# Side chains at the interface with a Bacillaceae CDI immunity protein

A tyrosine on a short helix was the landmark of this site, lying between the target's strands and a loop rich in acidic residues. The target was a CDI immunity protein domain-containing protein from Bacillaceae, possibly just one domain of it, and the binder was a 92-residue minibinder.

Target sequence: MEDMQRKLISYFYHHMGDGKFLRIIRSYANGEGYGTEYARFVFADYYEEWEEDYFGKEGIAYYIDRPAVEEDQEIILDYPTFYKYLREECVRYLKDYPQDKSEVEEQLERIKERFNIQEF

Starting binder sequence: MRRRYRRRSLEEAARVLREIARDIGISPENAEIAAEYLREPVLSNAAQERLKELLPPSASREQRLYFVSLVRAIRRGMSLEEVREIVRRAFQ

A model of the two together, with the target as the first chain:
Amino acid sequence: MEDMQRKLISYFYHHMGDGKFLRIIRSYANGEGYGTEYARFVFADYYEEWEEDYFGKEGIAYYIDRPAVEEDQEIILDYPTFYKYLREECVRYLKDYPQDKSEVEEQLERIKERFNIQEF
Amino acid sequence: MRRRYRRRSLEEAARVLREIARDIGISPENAEIAAEYLREPVLSNAAQERLKELLPPSASREQRLYFVSLVRAIRRGMSLEEVREIVRRAFQ
Repeated sequence: MEDMQRKLISYFYHHMGDGKFLRIIRSYANGEGYGTEYARFVFADYYEEWEEDYFGKEGIAYYIDRPAVEEDQEIILDYPTFYKYLREECVRYLKDYPQDKSEVEEQLERIKERFNIQEF
Repeated sequence: MRRRYRRRSLEEAARVLREIARDIGISPENAEIAAEYLREPVLSNAAQERLKELLPPSASREQRLYFVSLVRAIRRGMSLEEVREIVRRAFQ
């Protein structure tokens, strides 16, 4: 299960493409969802408790729909797991775009602060 | 899986929205403004606030939240019958 989640989240970043990476992390830092018709994410406060799609008071949901994948996927992560996978993707991104290191680090700090993420 | 609804064209979604406009008390002009937000795959915080502002001044905070939820559901393909049921419960 965790291996499949990691693969699907990695695929989300791949599908969106590196040209959108900074826009994605800025949206994370602002606590706002973002995406396209076929690949998108929202934070928990996007839904009210009575809505069918409500998934809890905290967390992030990724939706990857056909035809980007063979079957529609929904991946719900808690904030520590979300941040762990984000850090991995930042490492990959910065190998190709080292000039963006300062902004990536700034946005990571904003994200950690917003979601009260603890690293041990 | 969330496959309760089938995809629909944005034109069909806009027609559903216009059909309920009278029932929720929004003007035809404001219904057309709301229909523009059907294009957005994810509604920004600003878009959600703008949608809430399209309802009449008499609308409650809860009704404004239901309207934002309806816009998302209409885009996702909720049937007119289901939309009317929600409108009846929340706005009437």

That tyrosine, Tyr46, faced the binder's Val42 and Leu43, in a central loop, and Arg72, on helix 4. The same helix lay against target Glu48, Trp50 and Glu51, while the binder's arginine-rich N-terminal tail reached other acidic residues.

All structures and effects here came from computed assessments of the interface, not from measurement. Each mutant carried one substitution in the binder and was compared with the best design so far.

## Binder Val42 and the target's strands

The first mutant, V42I, was predicted to be harmful. Binder Val42 nestled among target Gly33, Tyr34, Arg40, Val42 and Tyr46. Isoleucine touched the same residues, but the neighbouring binder Leu43 lost its packing against Tyr46. The extra carbon may have nudged the loop out of a close fit, and valine stayed.

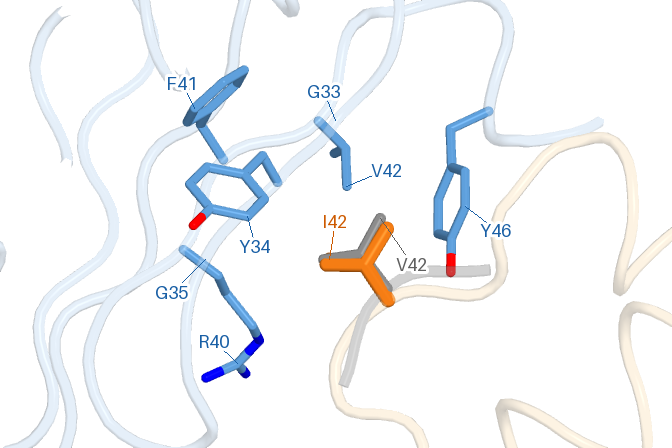
V42I beside target Gly33, Tyr34, Arg40, Val42 and Tyr46, with the old side chain in gray, the new one in orange and target residues in blue. Each close-up shows one of several predicted models, with close polar atoms joined by dashes; only those that persist from model to model count as bonds in the text.

V42L was predicted to be very harmful. No reliable bound arrangement emerged, so there were no new contacts to inspect. Leucine is as hydrophobic as isoleucine but branches farther from the backbone. Together, these mutants suggested a space with little room for anything larger than valine.

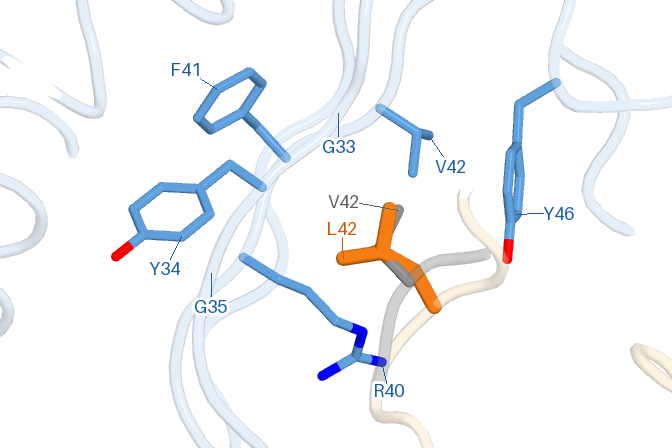
V42L with target Gly33, Tyr34, Arg40, Val42 and Tyr46.

## The acidic rim and the binder's central loop

In the tail, R7M was predicted to be harmless, with no real gain either. Binder Arg7 had rested against target Glu37 and formed salt bridges with Glu37 and Asp65, whereas methionine only grazed Glu37. Salt bridges on an exposed, flexible segment compete with water, which may explain why these mattered so little. Arg7 was retained.

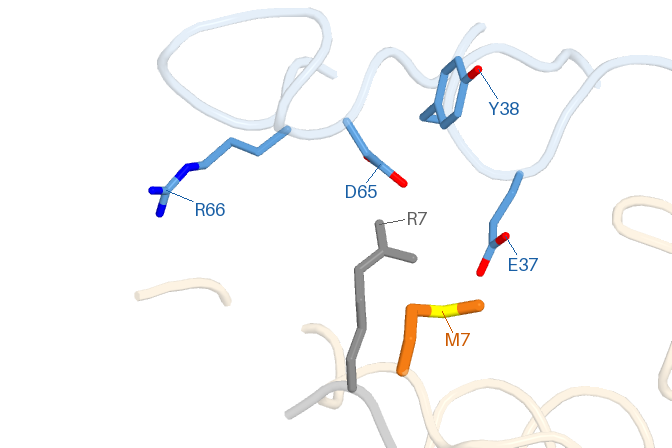
R7M near target Glu37, Tyr38, Asp65 and Arg66.

N45R, on binder helix 3, was predicted to be helpful. Asn45 had engaged only target Glu32, through packing and hydrogen bonds. Arginine kept the packing and the hydrogen bond from the binder's backbone, added salt bridges to target Glu32 and Asp45, and hydrogen-bonded to the backbone of target Asn30 and Gly31.

A long, positive side chain with several hydrogen-bond donors suits a patch of carboxylates and backbone carbonyls. Those gains apparently outweighed any repulsion from the nearby target Arg114. This mutant became the best design so far, and Arg45 was carried forward.

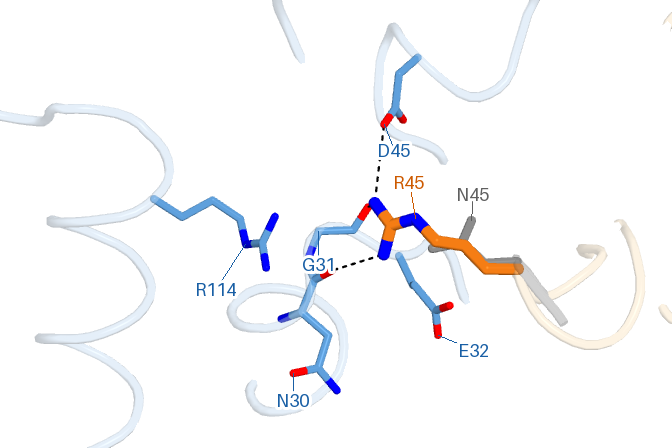
N45R among target Asn30, Gly31, Glu32, Asp45 and Arg114.

For L43R, the predicted effect was severely harmful. Binder Leu43 had made a hydrogen bond from its backbone to target Tyr46, but with arginine the complex could not be modelled with confidence. Arginine has the same backbone groups, so the trouble presumably lay in fitting its long, charged side chain beside the ring. Leucine remained.

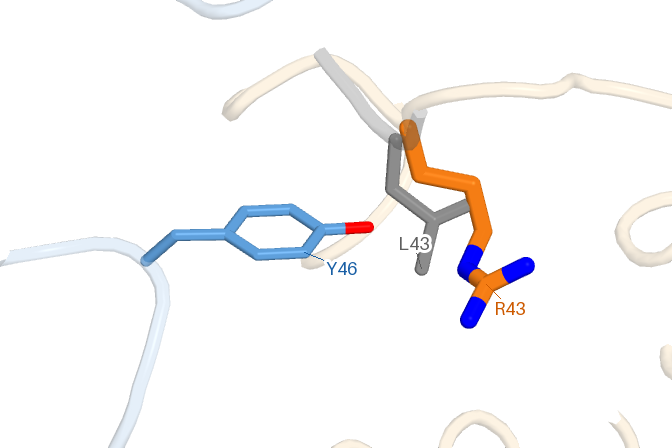
L43R next to target Tyr46.

R75T, on helix 4, came out as harmless in the prediction. Binder Arg75 had formed a salt bridge with target Glu37, and the shorter, neutral threonine made no lasting contact with the target. As with Arg7, a link to Glu37 seemed dispensable. With nothing gained, the substitution was not kept.

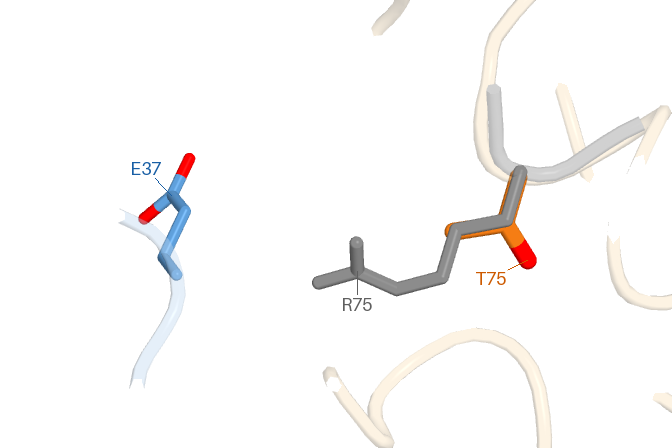
R75T near target Glu37.

The L43V mutant was predicted to be harmful and was set aside. Valine preserved the backbone hydrogen bond to target Tyr46, but elsewhere binder Leu65 lost contact with target Glu48. Binder Arg7 and Arg76 also came close to the like-charged target Arg40. A shorter side chain that branches next to the backbone may have changed how the whole binder sat.

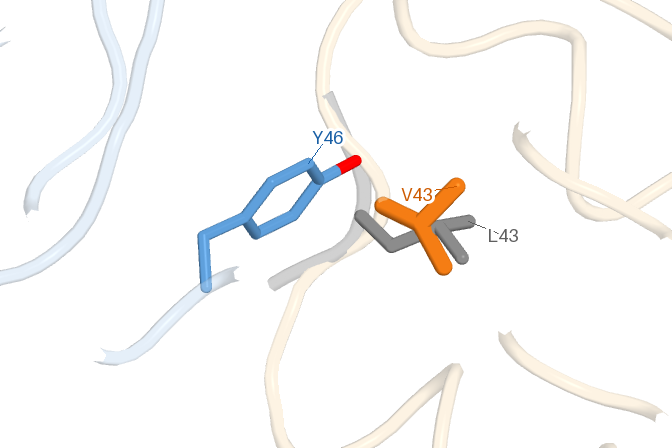
L43V beside target Tyr46.

One position along, S44N was predicted to be harmful. Both binder Ser44 and the asparagine merely brushed target Glu32. The other changes were in the tail, where Met1 gained contact with target Glu74 and Arg4 with target Glu52. These contacts did not explain the result, and serine stayed.

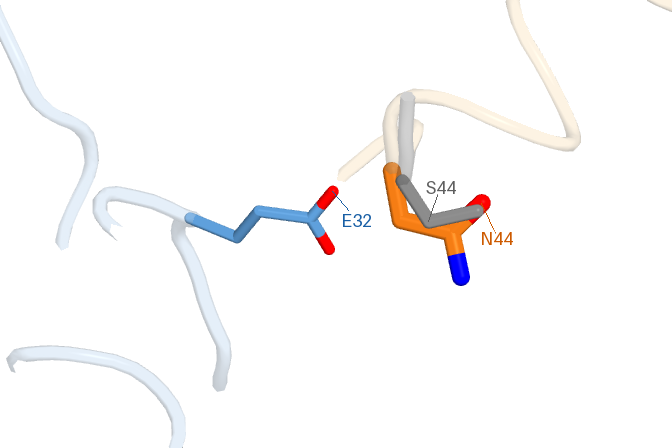
S44N near target Glu32.

## Around target Tyr46

On helix 4, R72N was predicted to be harmful. Binder Arg72 had packed against target Tyr46, hydrogen-bonded to its backbone and formed a salt bridge with target Glu51. Asparagine still touched Tyr46 and made a hydrogen bond to it, but lost the bond to its backbone and the salt bridge. It probably lacked the reach and charge to tie Tyr46 and Glu51 together, and it was not adopted.

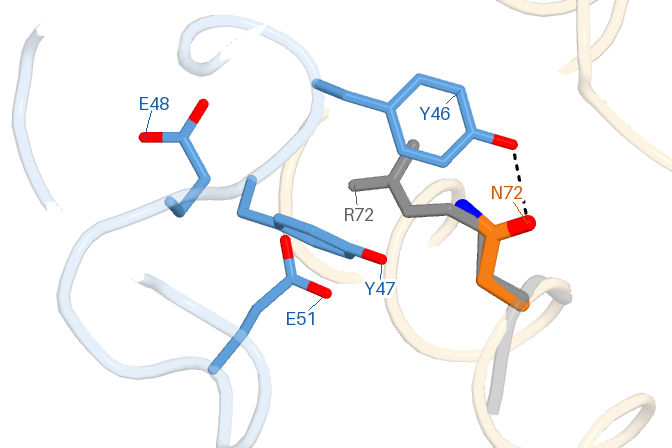
R72N with target Tyr46, Tyr47, Glu48 and Glu51.

The prediction for R72Y was a strongly harmful effect. Tyrosine packed against target Tyr46, Tyr47 and Glu51 and hydrogen-bonded to Glu51, yet it too gave up the salt bridge and the bond to the Tyr46 backbone. Binder Leu65 lost target Glu48, binder Arg7 and Arg76 approached target Arg40, and binder Tyr5 touched target Glu52.

Broader packing apparently could not replace arginine's polar interactions, and the rigid ring may also have shifted the helix. Arg72 stayed.

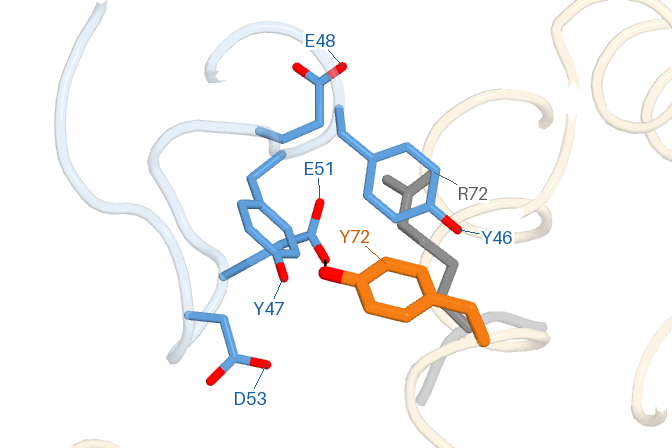
R72Y with target Tyr46, Tyr47, Glu48, Glu51 and Asp53.

Back in the central loop, L43K was predicted to be harmful. The backbone hydrogen bond to target Tyr46 survived, but like charges drew together elsewhere: binder Arg6 with target Arg66, binder Arg7 with target Arg40, and binder Glu82 with target Glu52. Since neutral valine had also fared poorly, charge was unlikely to be the whole problem. Leucine's shape seemed to matter, and it was kept.

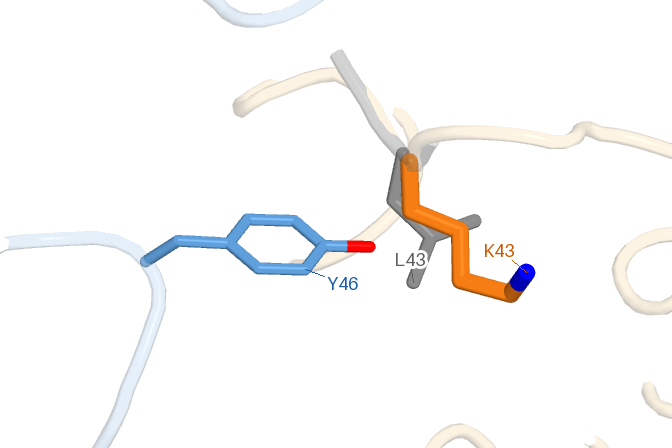
L43K next to target Tyr46.

## The tail, helix 4 and the target's acidic loop

The tail substitution Y5R was predicted to be helpful. Binder Tyr5 had no consistent partner on the target, whereas arginine formed a salt bridge with Glu52. The neighbouring binder Arg4 also gained a salt bridge to target Asp53 and packed against target Tyr63, although binder Arg6 moved near target Arg66.

A positive charge here plausibly drew the tail toward the acidic loop. The mutant, now carrying both Arg5 and Arg45, became the best design so far.

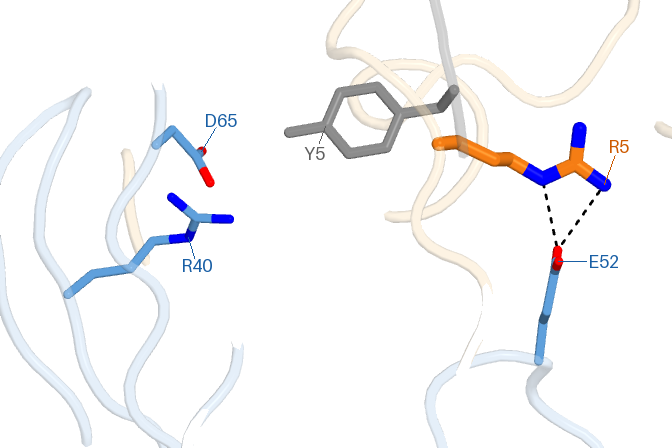
Y5R near target Arg40, Glu52 and Asp65.

A large harmful effect was predicted for L65K. Binder Leu65, on helix 4, had lain against target Glu48 and Trp50, and with lysine no dependable docking was found. The nearby glutamate might seem to invite a positive charge, but leucine probably served to cover the tryptophan ring and the nonpolar part of Glu48. Leucine was retained.

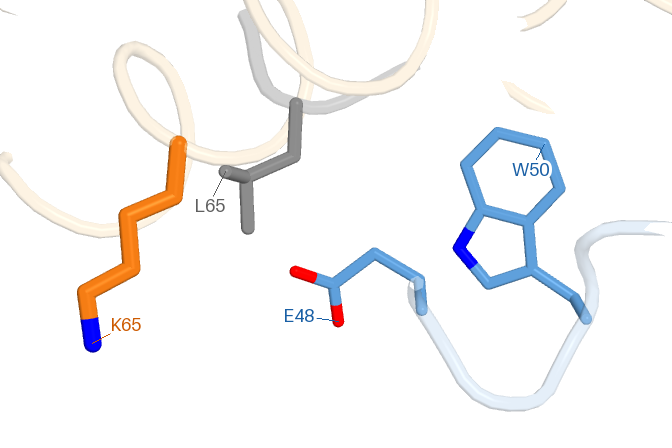
L65K beside target Glu48 and Trp50.

R3K was predicted to be harmless, leaving the design about where it was. Arginine and lysine each made only glancing contact with target Glu52. Binder Arg4 switched its salt bridge from target Asp53 to Asp65, and binder Ser69 touched target Trp50 as Leu65 lost it. The conserved charge and loose contact fitted a tolerant position, and the substitution was not carried forward.

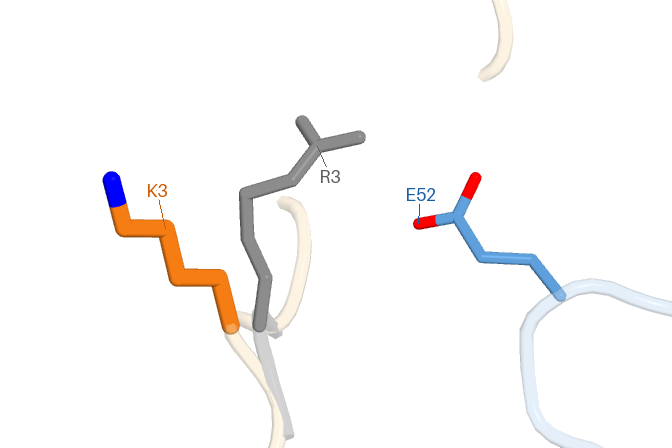
R3K near target Glu52.

At the tip of the tail, M1G made no appreciable predicted difference. Neither methionine nor glycine held a steady contact with the target. The salt bridge from binder Arg4 to target Asp53 disappeared again, suggesting that this particular pairing was not essential. Met1 stayed.

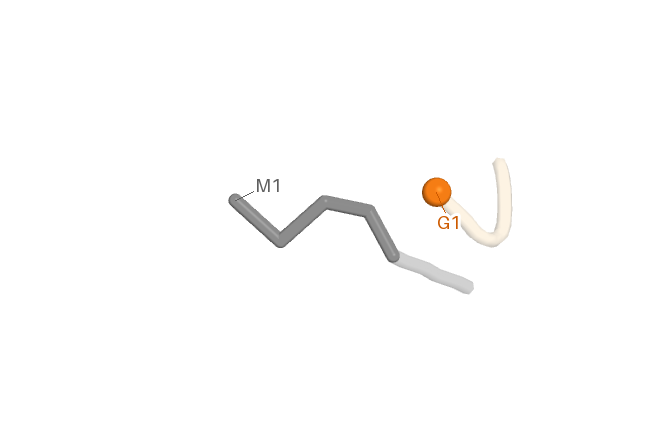
M1G, with no target residue close enough to be drawn.

## Where the central loop meets helix 3

R45P was predicted to be harmful. Proline still touched target Glu32, but lost the backbone hydrogen bond to it, the bonds to target Asn30 and Gly31, and the salt bridge to target Asp45. Farther away, binder Arg4 changed partners, binder Arg6 lost target Asp72, and Ser69 replaced Leu65 against target Trp50.

Proline has neither a backbone NH nor a charged side chain. Losing those features probably cost more than was gained by relieving the repulsion from target Arg114, so Arg45 remained.

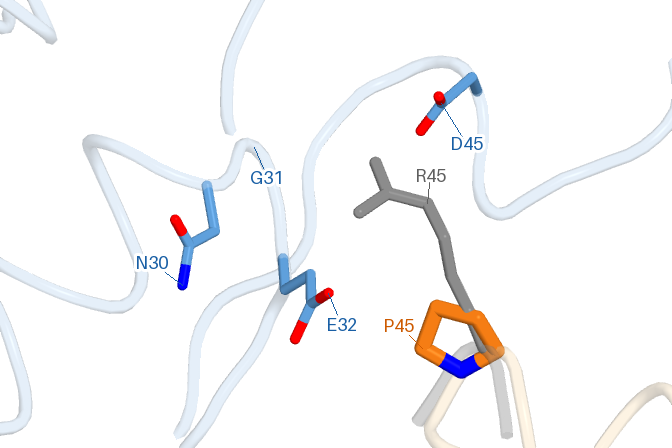
R45P with target Asn30, Gly31, Glu32 and Asp45.

With L43A, the prediction was very harmful. In the best design so far, binder Leu43 both packed against target Tyr46 and hydrogen-bonded to it through the backbone, and alanine kept only the hydrogen bond. Binder Arg45 traded its backbone bond to target Glu32 for a salt bridge, Arg7 lost its salt bridge to target Glu37, and Ser69 again replaced Leu65 at target Trp50.

The backbone bond had survived with alanine, valine and lysine, so it was evidently not enough. Leucine's nonpolar bulk probably helped to seat the loop, and it was kept.

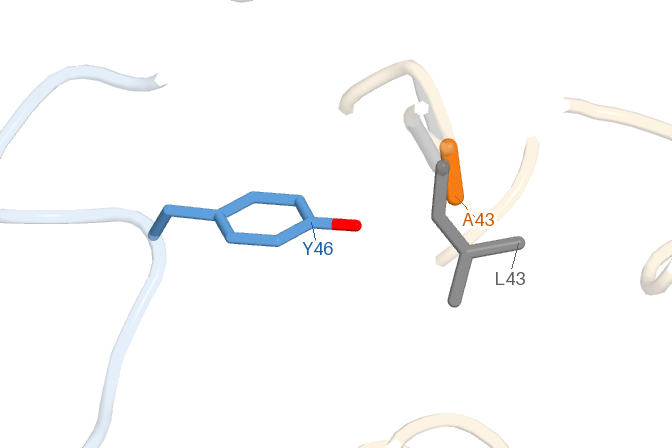
L43A beside target Tyr46.

## What this target wanted from a binder

The best design overall combined N45R and Y5R. It was predicted to be far better than the starting design, with a confidently modelled interface.

Final binder sequence: MRRRRRRRSLEEAARVLREIARDIGISPENAEIAAEYLREPVLSRAAQERLKELLPPSASREQRLYFVSLVRAIRRGMSLEEVREIVRRAFQ

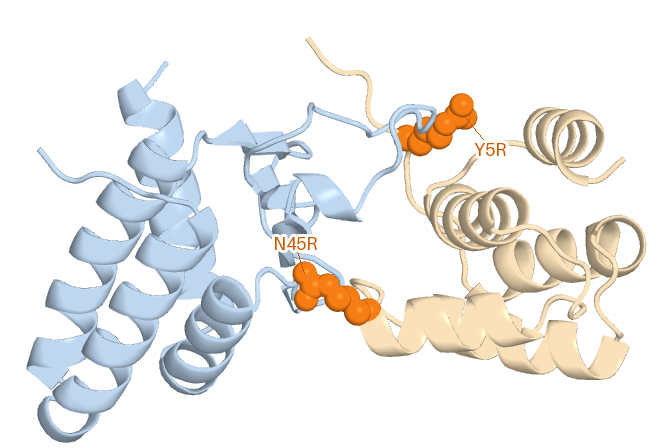
The whole final complex, with the target in pale blue, the binder in pale orange and the side chains that differ from the start as orange spheres.

The predictions favored a closely fitted nonpolar core. Binder position 42 called for a small valine against the target's strands, 43 for leucine beside target Tyr46, and 65 for a hydrophobic side chain like leucine against target Glu48 and Trp50.

Around that core, they favored arginine at particular binder positions. Arg72 linked the target's Tyr46 backbone to Glu51, Arg45 reached target Asp45 and the loop from Asn30 to Glu32, and Arg5 paired with target Glu52. Binder positions 1, 3, 7 and 75 each tolerated the one substitution tried, so not every salt bridge counted equally.

The changes to avoid, according to the predictions, were extra bulk at binder position 42, smaller or positive side chains at 43, asparagine at 44, proline at 45, lysine at 65, and neutral replacements such as asparagine or tyrosine at 72. Although the site was acidic, added positive charge was favored only where it met a carboxylate without displacing a leucine from the core.